An arginine on a loop of the actinomycete NADPH:quinone reductase stands out at this site, meeting four residues of the starting design, a 69-residue minibinder. The binder's second and third helices lie against the target, and its tail reaches a largely hydrophobic patch.

Target: MVKAFGYRSNGGPDVQEFLDLDMPTPMPGELLVEVRSAGVNPVDWKIRSGMMGPASESDLPAVLGSEVSGVVRGVGKDVDGFSENDEVFGSVAPGSGGYAEYTLVTATAAARKPPQVSFNDAATLPVAAATAYDGVTQLNLKEGQTLLITGAGGGVGVAAAQIARDLGINVIGTASEEKRALVESLGATLIASGDGVADRIREIMPDGVDAILDLAGGDALQAVAGLVVDRTKLISAGDPGVGELGGHFIERDRTSRVLEIVAALVADGKLDPHVEDVRPLNEAADALAAVEIGHARGKVVIEVSS

Starting binder: MEITEEMVEDLEKFLKMYKKALKENDYKKLKEALKYAKELNRKWPIFTEVYIKAGNVLEDFLEYGGMFL

Co-folded model of the target and the binder:
């Protein structure tokens, strides 16, 4: 039996429970992974809560979590490039979850973990760091240009600021004031979010910014969209309505290639995922609660004991 | 591998489900089509790429809904 943390119906935190499940078997294209660490992300509670509608009976019980690092214990048919006992990280396969002792990982969305990268750090890369990489690089900015990142204090924003800085791009981040120390530690200029944010940015960038990566959406996106001269340099990962503003929604490259790149940045000391909260699987409810209530500092990880 | 009429019929059923789900922009129907793609993958590994691509589309759908932020 495999210990996991999940739910049998949509709802708030009270629907969460520990599950005893059968050992999963990898299908063609999948890896069976003995989980060392699982990343904790807003998507985990949003799906649990029913934001995409109620789960069907065939989706339940559901295991929480979309990203893991661990050790390959089985290789499905038609998988190239992985062997048993490889240390890997990646996105869980459809119908699987990361808050578990074992899970299935999609091989084309997995990569071998560099020895220099911890399992805890690696478990945070498939969602936040990969999104950040796609967001920054598809803007095609040049060294010395200025990028505005809304939602800069979150997991995607923290990674995006560092990726941009590694490319020689100047970063202005918007976030709540409590995130100032974090955002400034990334080499970015923090401008407090909320009313008047565009004016505050204009005080230091009178001619606006070269690009915007929006990670907040809604009013935050609306408030800053006018600061970019060329609207083709406005990308949102938070709001598909960005098209109405002349920008476009992020395009994701869900492949091993991106994962290999972001892991190399971590290995080279150029990207710190800022894992600040590590909890055992038996405290998974508290780990997810930290993200759900918005009080997490940095990335939250569940470290699964073998 | 010899492609059989059964394989073709199974793939056609998936494609019908998938086209309907995309046209209607319907997450639940995408999940149903994905479950069928998973069965195709188990039954006929020649269709592993179909399963993987269907999963990527579901992830894109979640991304579009703001679920990852």
């Amino acid at each position: 039996m495999v210990k996991a943390f999940g739910y049998r119906s949509n709802g708030g935190p009270d629907v969460q429970e520990f599950l005893d499940l059968d050992m999963p078997t990898p299908m063609p294209g999948e890896l069976l992974v003995e989980v060392r660490s699982a990343g904790v992300n807003p998507v985990d509670w949003k799906i649990r809560s029913g934001m995409m509608g109620p789960a069907s009976e065939s989706d339940l019980p559901a295991v929480l979590g979309s990203e893991v690092s661990g050790v390959v214990r089985g290789v499905g048919k038609d998988v190239d490039g992985f062997s048993e006992n490889d240390e890997v990280f990646g996105s869980v396969a459809p119908g699987s979850g990361g808050y578990a002792e074992y899970t299935l990982v999609t091989a084309t969305a997995a990569a071998r973990k560099p020895p220099q990268v911890s399992f805890n750090d690696a478990a945070t890369l498939p969602v936040a760091a990969a999104t950040a990489y796609d967001g920054v690089t598809q803007l095609n900015l040049k060294e010395g240009q200025t990028l505005l990142i809304t939602g800069a204090g979150g997991g995607v924003g923290v990674a995006a600021a560092q990726i941009a800085r590694d490319l020689g791009i100047n970063v202005i981040g918007t976030a709540s004031e409590e995130k100032r120390a974090l955002v400034e530690s990334l080499g970015a200029t923090l401008i407090a979010s909320g009313d008047g944010v565009a004016d505050r940015i204009r005080e230091i960038m009178p001619d606006g910014v070269d690009a915007i990566l929006d990670l907040a959406g809604g009013d935050a996106l609306q408030a800053v969209a006018g600061l970019v001269v060329d609207r083709t340099k406005l990308i949102s990962a938070g709001d598909p309505g960005v098209g109405e503003l002349g920008g476009h929604f992020i395009e994701r490259d869900r492949t091993s290639r991106v994962l290999e790149i972001v892991a190399a940045l971590v290995a080279d000391g150029k990207l710190d995922p800022h894992v600040e909260d590590v909890r055992p699987l038996n405290e998974a409810a508290d780990a997810l609660a930290a993200v759900e209530i918005g009080h997490a500092r940095g990335k939250v990880v569940i470290e699964v004991s073998s | 591998m010899e492609i059989t009429e059964e394989m073709v019929e199974d793939l056609e059923k998936f494609l019908k489900m998938y086209k309907k789900a995309l046209k209607e922009n319907d997450y639940k129907k995408l999940k149903e089509a994905l479950k069928y793609a998973k069965e195709l993958n188990r039954k006929w590994p020649i269709f592993t790429e179909v399963y993987i691509k269907a999963g990527n589309v579901l992830e894109d759908f979640l991304e579009y809904g703001g679920m990852f932020l």

None of these binders has been made or assayed; structures and binding effects alike are computed. Each variant is built on the incumbent, the best design so far. Replacements are always in the binder, and the partners they touch belong to the target.

## Variant 1

Lys38→Phe/Asn56→Glu/Met67→Asp changes residues touching Met27, Arg254 and the patch around Val43, Ile47 and Met52, respectively. Computed binding falls steeply, and no reliable binding mode emerges. Burying a carboxylate in place of methionine is a plausible cause, though not an isolated one.

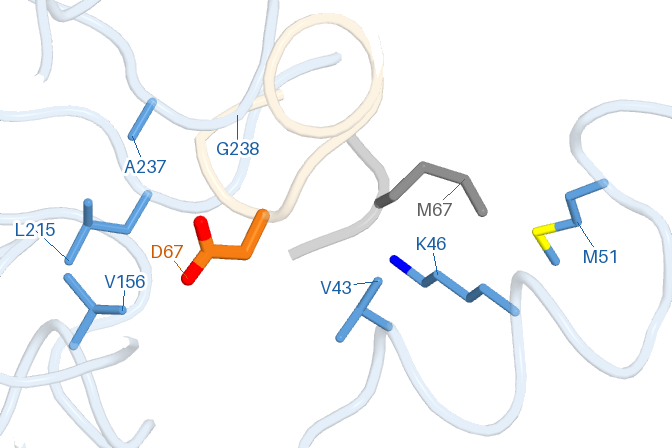
Met67→Asp, overlaid on the earlier pose, with the old side chain gray, the new one orange and target residues including Val43, Lys46 and Met51 blue. Throughout, dashed lines are the polar contacts of just the one model drawn; some don't hold up in repeat predictions, and the text doesn't count them.

## Variant 2

In Glu59→Asp/Phe61→His/Phe68→Tyr, the glutamate contacts Arg254, Phe61 rests on Met52, and Phe68 lies against Val43 and Val127. The set is predicted to be highly advantageous and becomes the incumbent. Binder Asp59 and Tyr68 keep the same partners, while His61 only grazes Met52. Binder Lys31 and Glu63 gain packing against target Asp59 and Arg252, respectively. The interface may settle better overall, but no single replacement can take the credit.

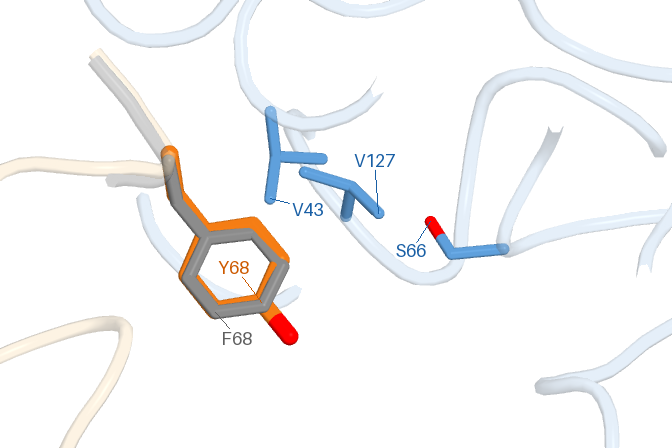
Phe68→Tyr beside target Val43, Ser66 and Val127.

## Variant 3

Asn56→Lys/Leu62→Arg/Glu63→Asp alters the third helix, where Asn56 touches Arg254, Leu62 covers Ile47 and Met52, and Glu63 pairs with Arg252 and Arg254. This variant is predicted to bind much more weakly. Lys56 hydrogen-bonds to the Arg254 backbone and Asp63 keeps both salt bridges, but Arg62 moves onto Val43, near Arg254, and the tail loses contacts. Charge repulsion and lost hydrophobic packing probably contribute.

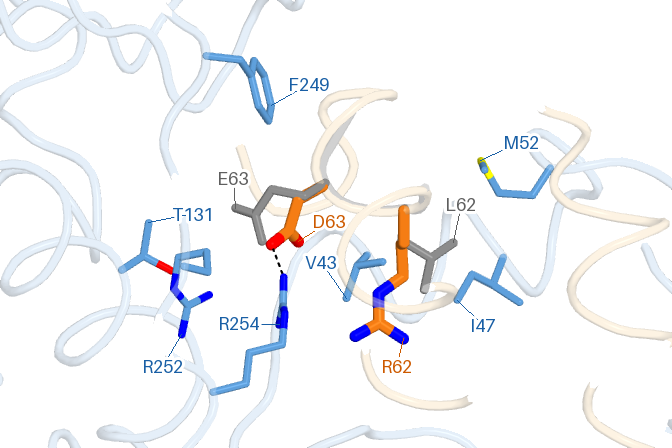
Leu62→Arg/Glu63→Asp among target Ile47, Met52, Arg252 and Arg254.

## Variant 4

Tyr27→Phe/Glu63→Leu/Leu69→Phe replaces a neighbor of Met52, the glutamate between the arginines, and the terminal residue lying on Val156, Leu215 and Ala237. The combination is predicted to be tolerated, with no clear gain, so the incumbent stays. Both phenylalanines retain their predecessors' packing. Leu63 trades salt bridges for a seat against Phe249, Ile250 and Arg252, while binder Asp59 now pairs with Arg254, perhaps compensating.

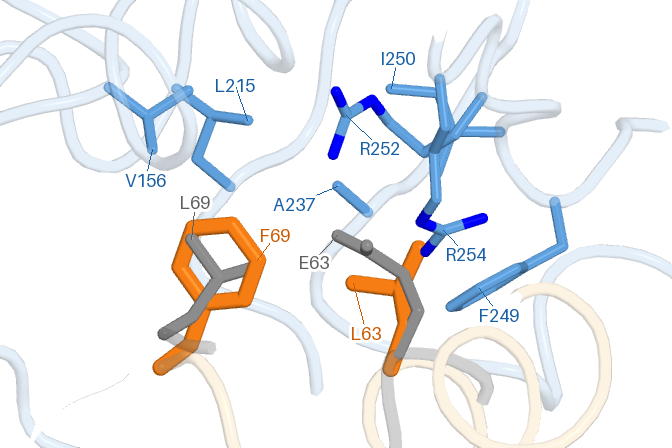
Glu63→Leu/Leu69→Phe with target Val156, Leu215, Phe249 and Arg252.

## Variant 5

Glu49→Pro/Val57→Ala changes two third-helix residues with no lasting target contact. Computed binding goes up, and both are carried forward. Neither new residue engages the target, and some contacts elsewhere disappear, including binder Met67's packing on Val43. The contacts do not explain this gain.

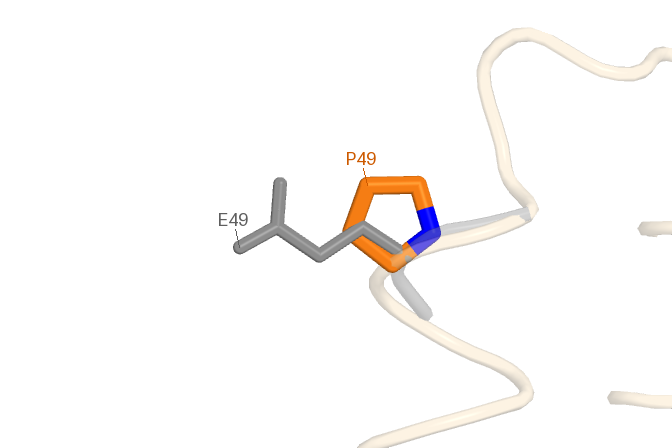
Glu49→Pro, with no target residue near enough to draw.

## Variant 6

Asp10→Ala/Tyr18→His/Pro45→Thr combines two first-helix positions off the interface with a third-helix proline touching Pro28 and Lys77. Together they are expected to help, giving a new incumbent. Thr45 preserves that packing and adds a hydrogen bond to Asp78. That is an attractive explanation, although Ala10 and His18 could act indirectly.

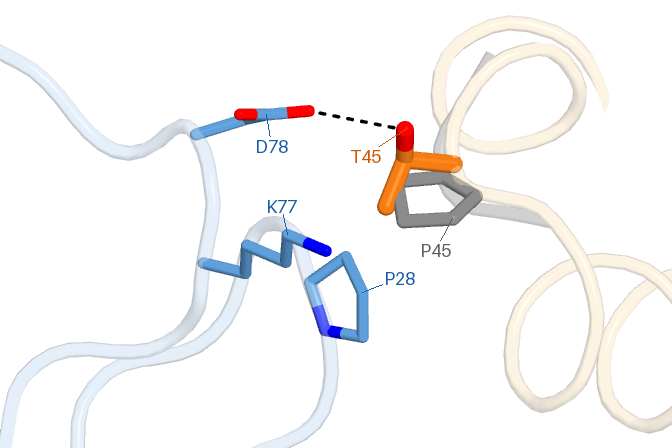
Pro45→Thr next to target Pro28, Lys77 and Asp78.

## Variant 7

Next comes Lys35→Arg/Asn41→Trp/Leu62→Met. On the second helix, Lys35 bonds to target Ser56, Ser58 and Asp59, and Asn41 to the Pro28 backbone; Leu62 covers Ile47 and Met52. The change is predicted to be severely damaging, leaving no dependable placement. Tryptophan may be too bulky for the asparagine's niche, but the three effects cannot be separated.

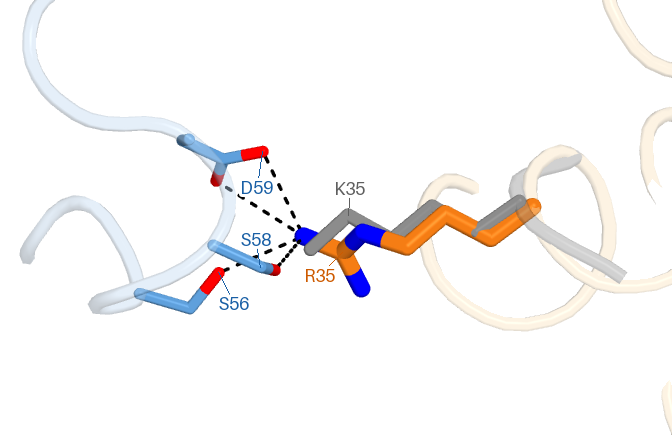
Lys35→Arg with target Ser56, Ser58 and Asp59.

## Variant 8

Lys31→Arg/Lys35→Ala/Leu62→Phe changes both lysines paired with target Asp59, along with the leucine on Ile47 and Met52. Computed binding goes down. Arg31 keeps its salt bridge and Phe62 its hydrophobic partners, whereas Ala35 no longer reaches the target. Losing that lysine's polar network seems the likeliest cost.

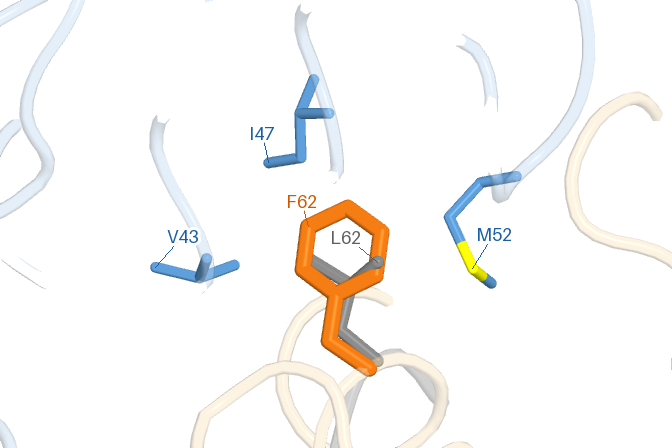
Leu62→Phe beside target Val43, Ile47 and Met52.

## Variant 9

Lys38→Phe/Asn41→Val/Met67→Glu removes side chains hydrogen-bonded to the backbones of Pro94 and Pro28, plus the methionine nestled against Ile47, Met51 and Met52. This is expected to hurt badly, and the binder cannot be placed with confidence. Neither phenylalanine nor valine can supply those hydrogen bonds, and glutamate probably suits the hydrophobic patch poorly.

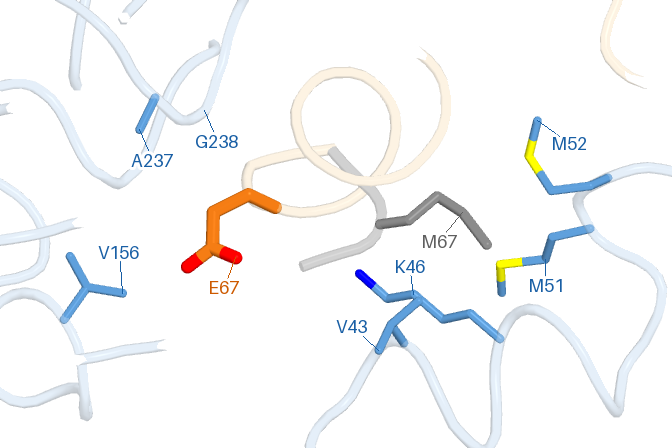
Met67→Glu, overlaid on the earlier pose, near target Val43, Lys46, Met51 and Met52.

## Variant 10

In Asp60→Tyr/Met67→Tyr/Leu69→Glu, the aspartate pairs with Arg254, while the tail residues pack around Met52 and Leu215. Much weaker binding is predicted. Tyr60 lies on Phe249 without a salt bridge, Tyr67 misses Ile47, and Glu69 leaves Leu215 and Ala237 for Pro42 and the Val156 backbone. The helix and tail both appear to lose grip.

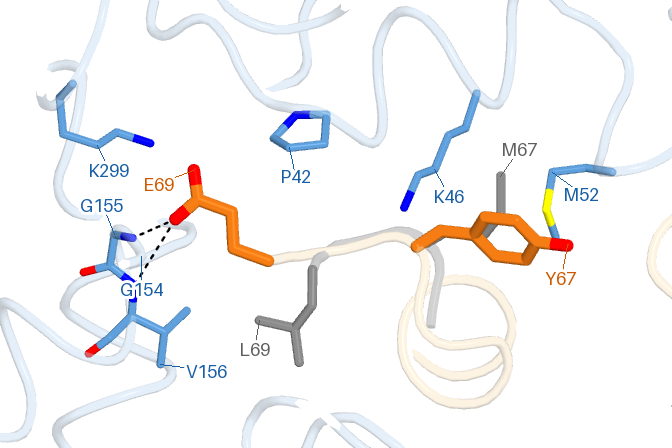
Met67→Tyr/Leu69→Glu with target Pro42, Lys46, Met52 and Val156.

## Variant 11

Lys38→Leu/Gly66→Leu/Leu69→Gln involves the lysine at Met27 and Pro94, the glycine whose backbone bonds to Lys46, and the leucine on Val156, Leu215 and Ala237. Computed binding drops sharply. The binder shifts: Leu38 merely brushes Met27, Leu66 meets Val43, and Gln69 abandons the hydrophobic cluster for Lys46. Extra bulk and a polar end may together unseat the tail.

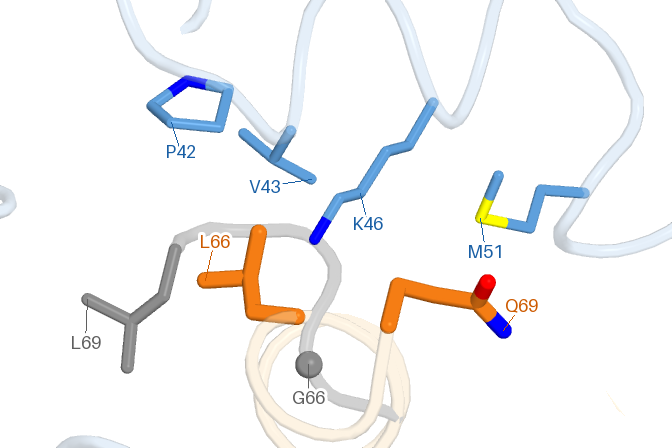
Gly66→Leu/Leu69→Gln near target Val43 and Lys46, with the old binder superposed on the new pose.

## Variant 12

Lys35→Gln/Thr45→Phe/Met67→Asn changes partners of target Asp59, Asp78 and the Met52 patch, respectively. The trio is predicted to be strongly damaging. Gln35 just skims Ser58, Phe45 lacks the hydrogen bond to Asp78, and Asn67 loses Ile47 and Met51. A new bond from Asn67 to Lys46 apparently cannot repay these losses.

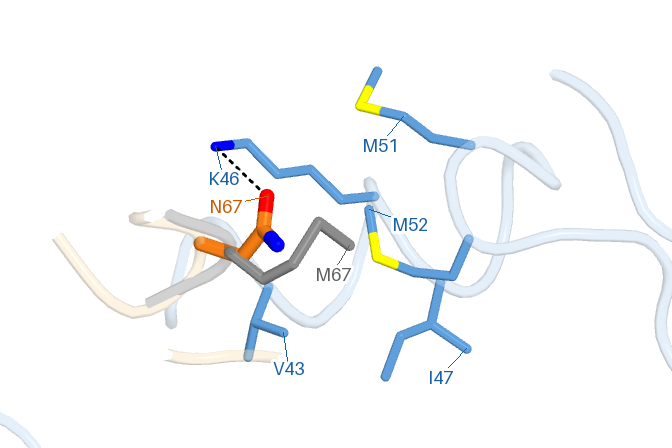
Met67→Asn among target Val43, Lys46, Ile47, Met51 and Met52.

## Variant 13

With Tyr27→Phe/Tyr51→Glu/Glu63→Lys, the outgoing residues touch Met52, hydrogen-bond to Glu30, and bridge Arg252 and Arg254, respectively. Predicted binding is far weaker, with no trustworthy pose. Phe27 and an uncharged position 63 are tolerated in variant 4, so suspicion falls on like charges: Glu51 facing Glu30, and Lys63 facing the arginines.

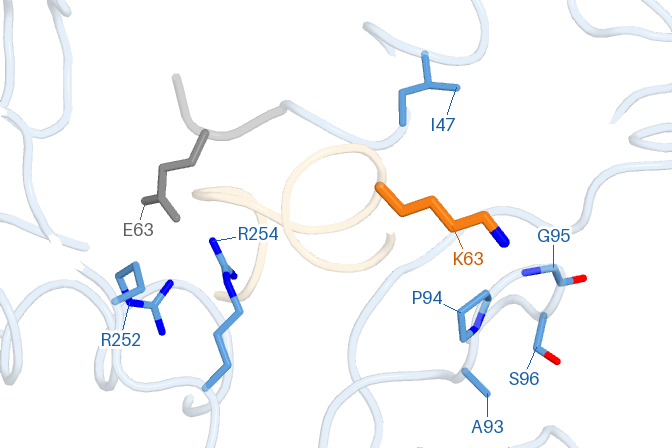
Glu63→Lys, overlaid on the earlier pose, with target Pro94, Arg252 and Arg254.

## Variant 14

Asp60→Val/Gly66→Pro replaces a salt-bridge partner of Arg254 and the glycine bonded to Lys46. The pair is expected to hurt considerably. Pro66 retains the backbone bond, but Val60 hardly reaches Arg254, and binder Asp59 loses its hydrogen bond there. A loosened hold on the arginine, a stiffer tail, or both could be responsible.

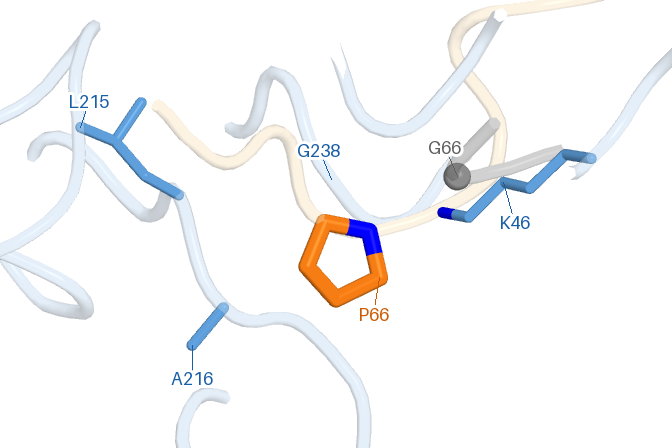
Gly66→Pro near target Lys46 and Leu215, with the old binder superposed on the new pose.

## What the predictions favor

The best design is variant 6, predicted to bind far more tightly than the start. It carries Asp10→Ala/Tyr18→His/Pro45→Thr/Glu49→Pro/Val57→Ala/Glu59→Asp/Phe61→His/Phe68→Tyr.

Final binder: MEITEEMVEALEKFLKMHKKALKENDYKKLKEALKYAKELNRKWTIFTPVYIKAGNALDDHLEYGGMYL

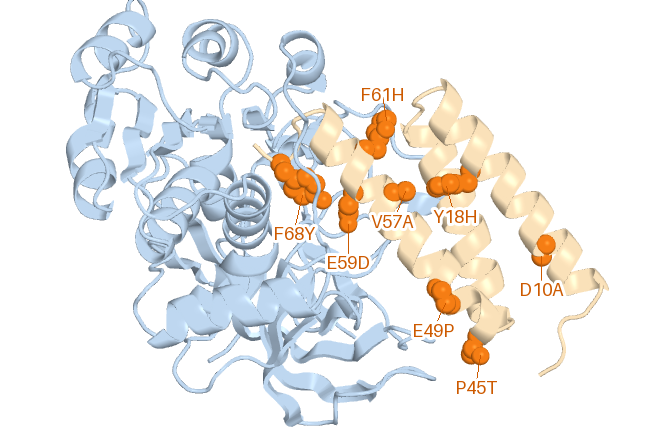
The final complex, with the target pale blue, the binder pale orange and side chains differing from the start as orange spheres.

Because replacements come in groups, preferences at single positions remain inferences. Along the binder's helices, the predictions favor matched polar partners: Lys31 and Lys35 at target Asp59, Lys38 and Asn41 at the target's backbone, Thr45 at Asp78, and Tyr51 at Glu30. Acidic binder residues at 59, 60 and 63 suit the target's arginines, although leucine at 63 is tolerated in one combination.

Toward the binder's end, they favor hydrophobic packing from Leu62, Met67 and a leucine or phenylalanine at 69, with glycine at 66 and an aromatic ring at 68. They disfavor charged or polar replacements at 67 and 69, positive charge at 62 or 63, an acid at 51, and stripping the second helix of its hydrogen-bonding side chains.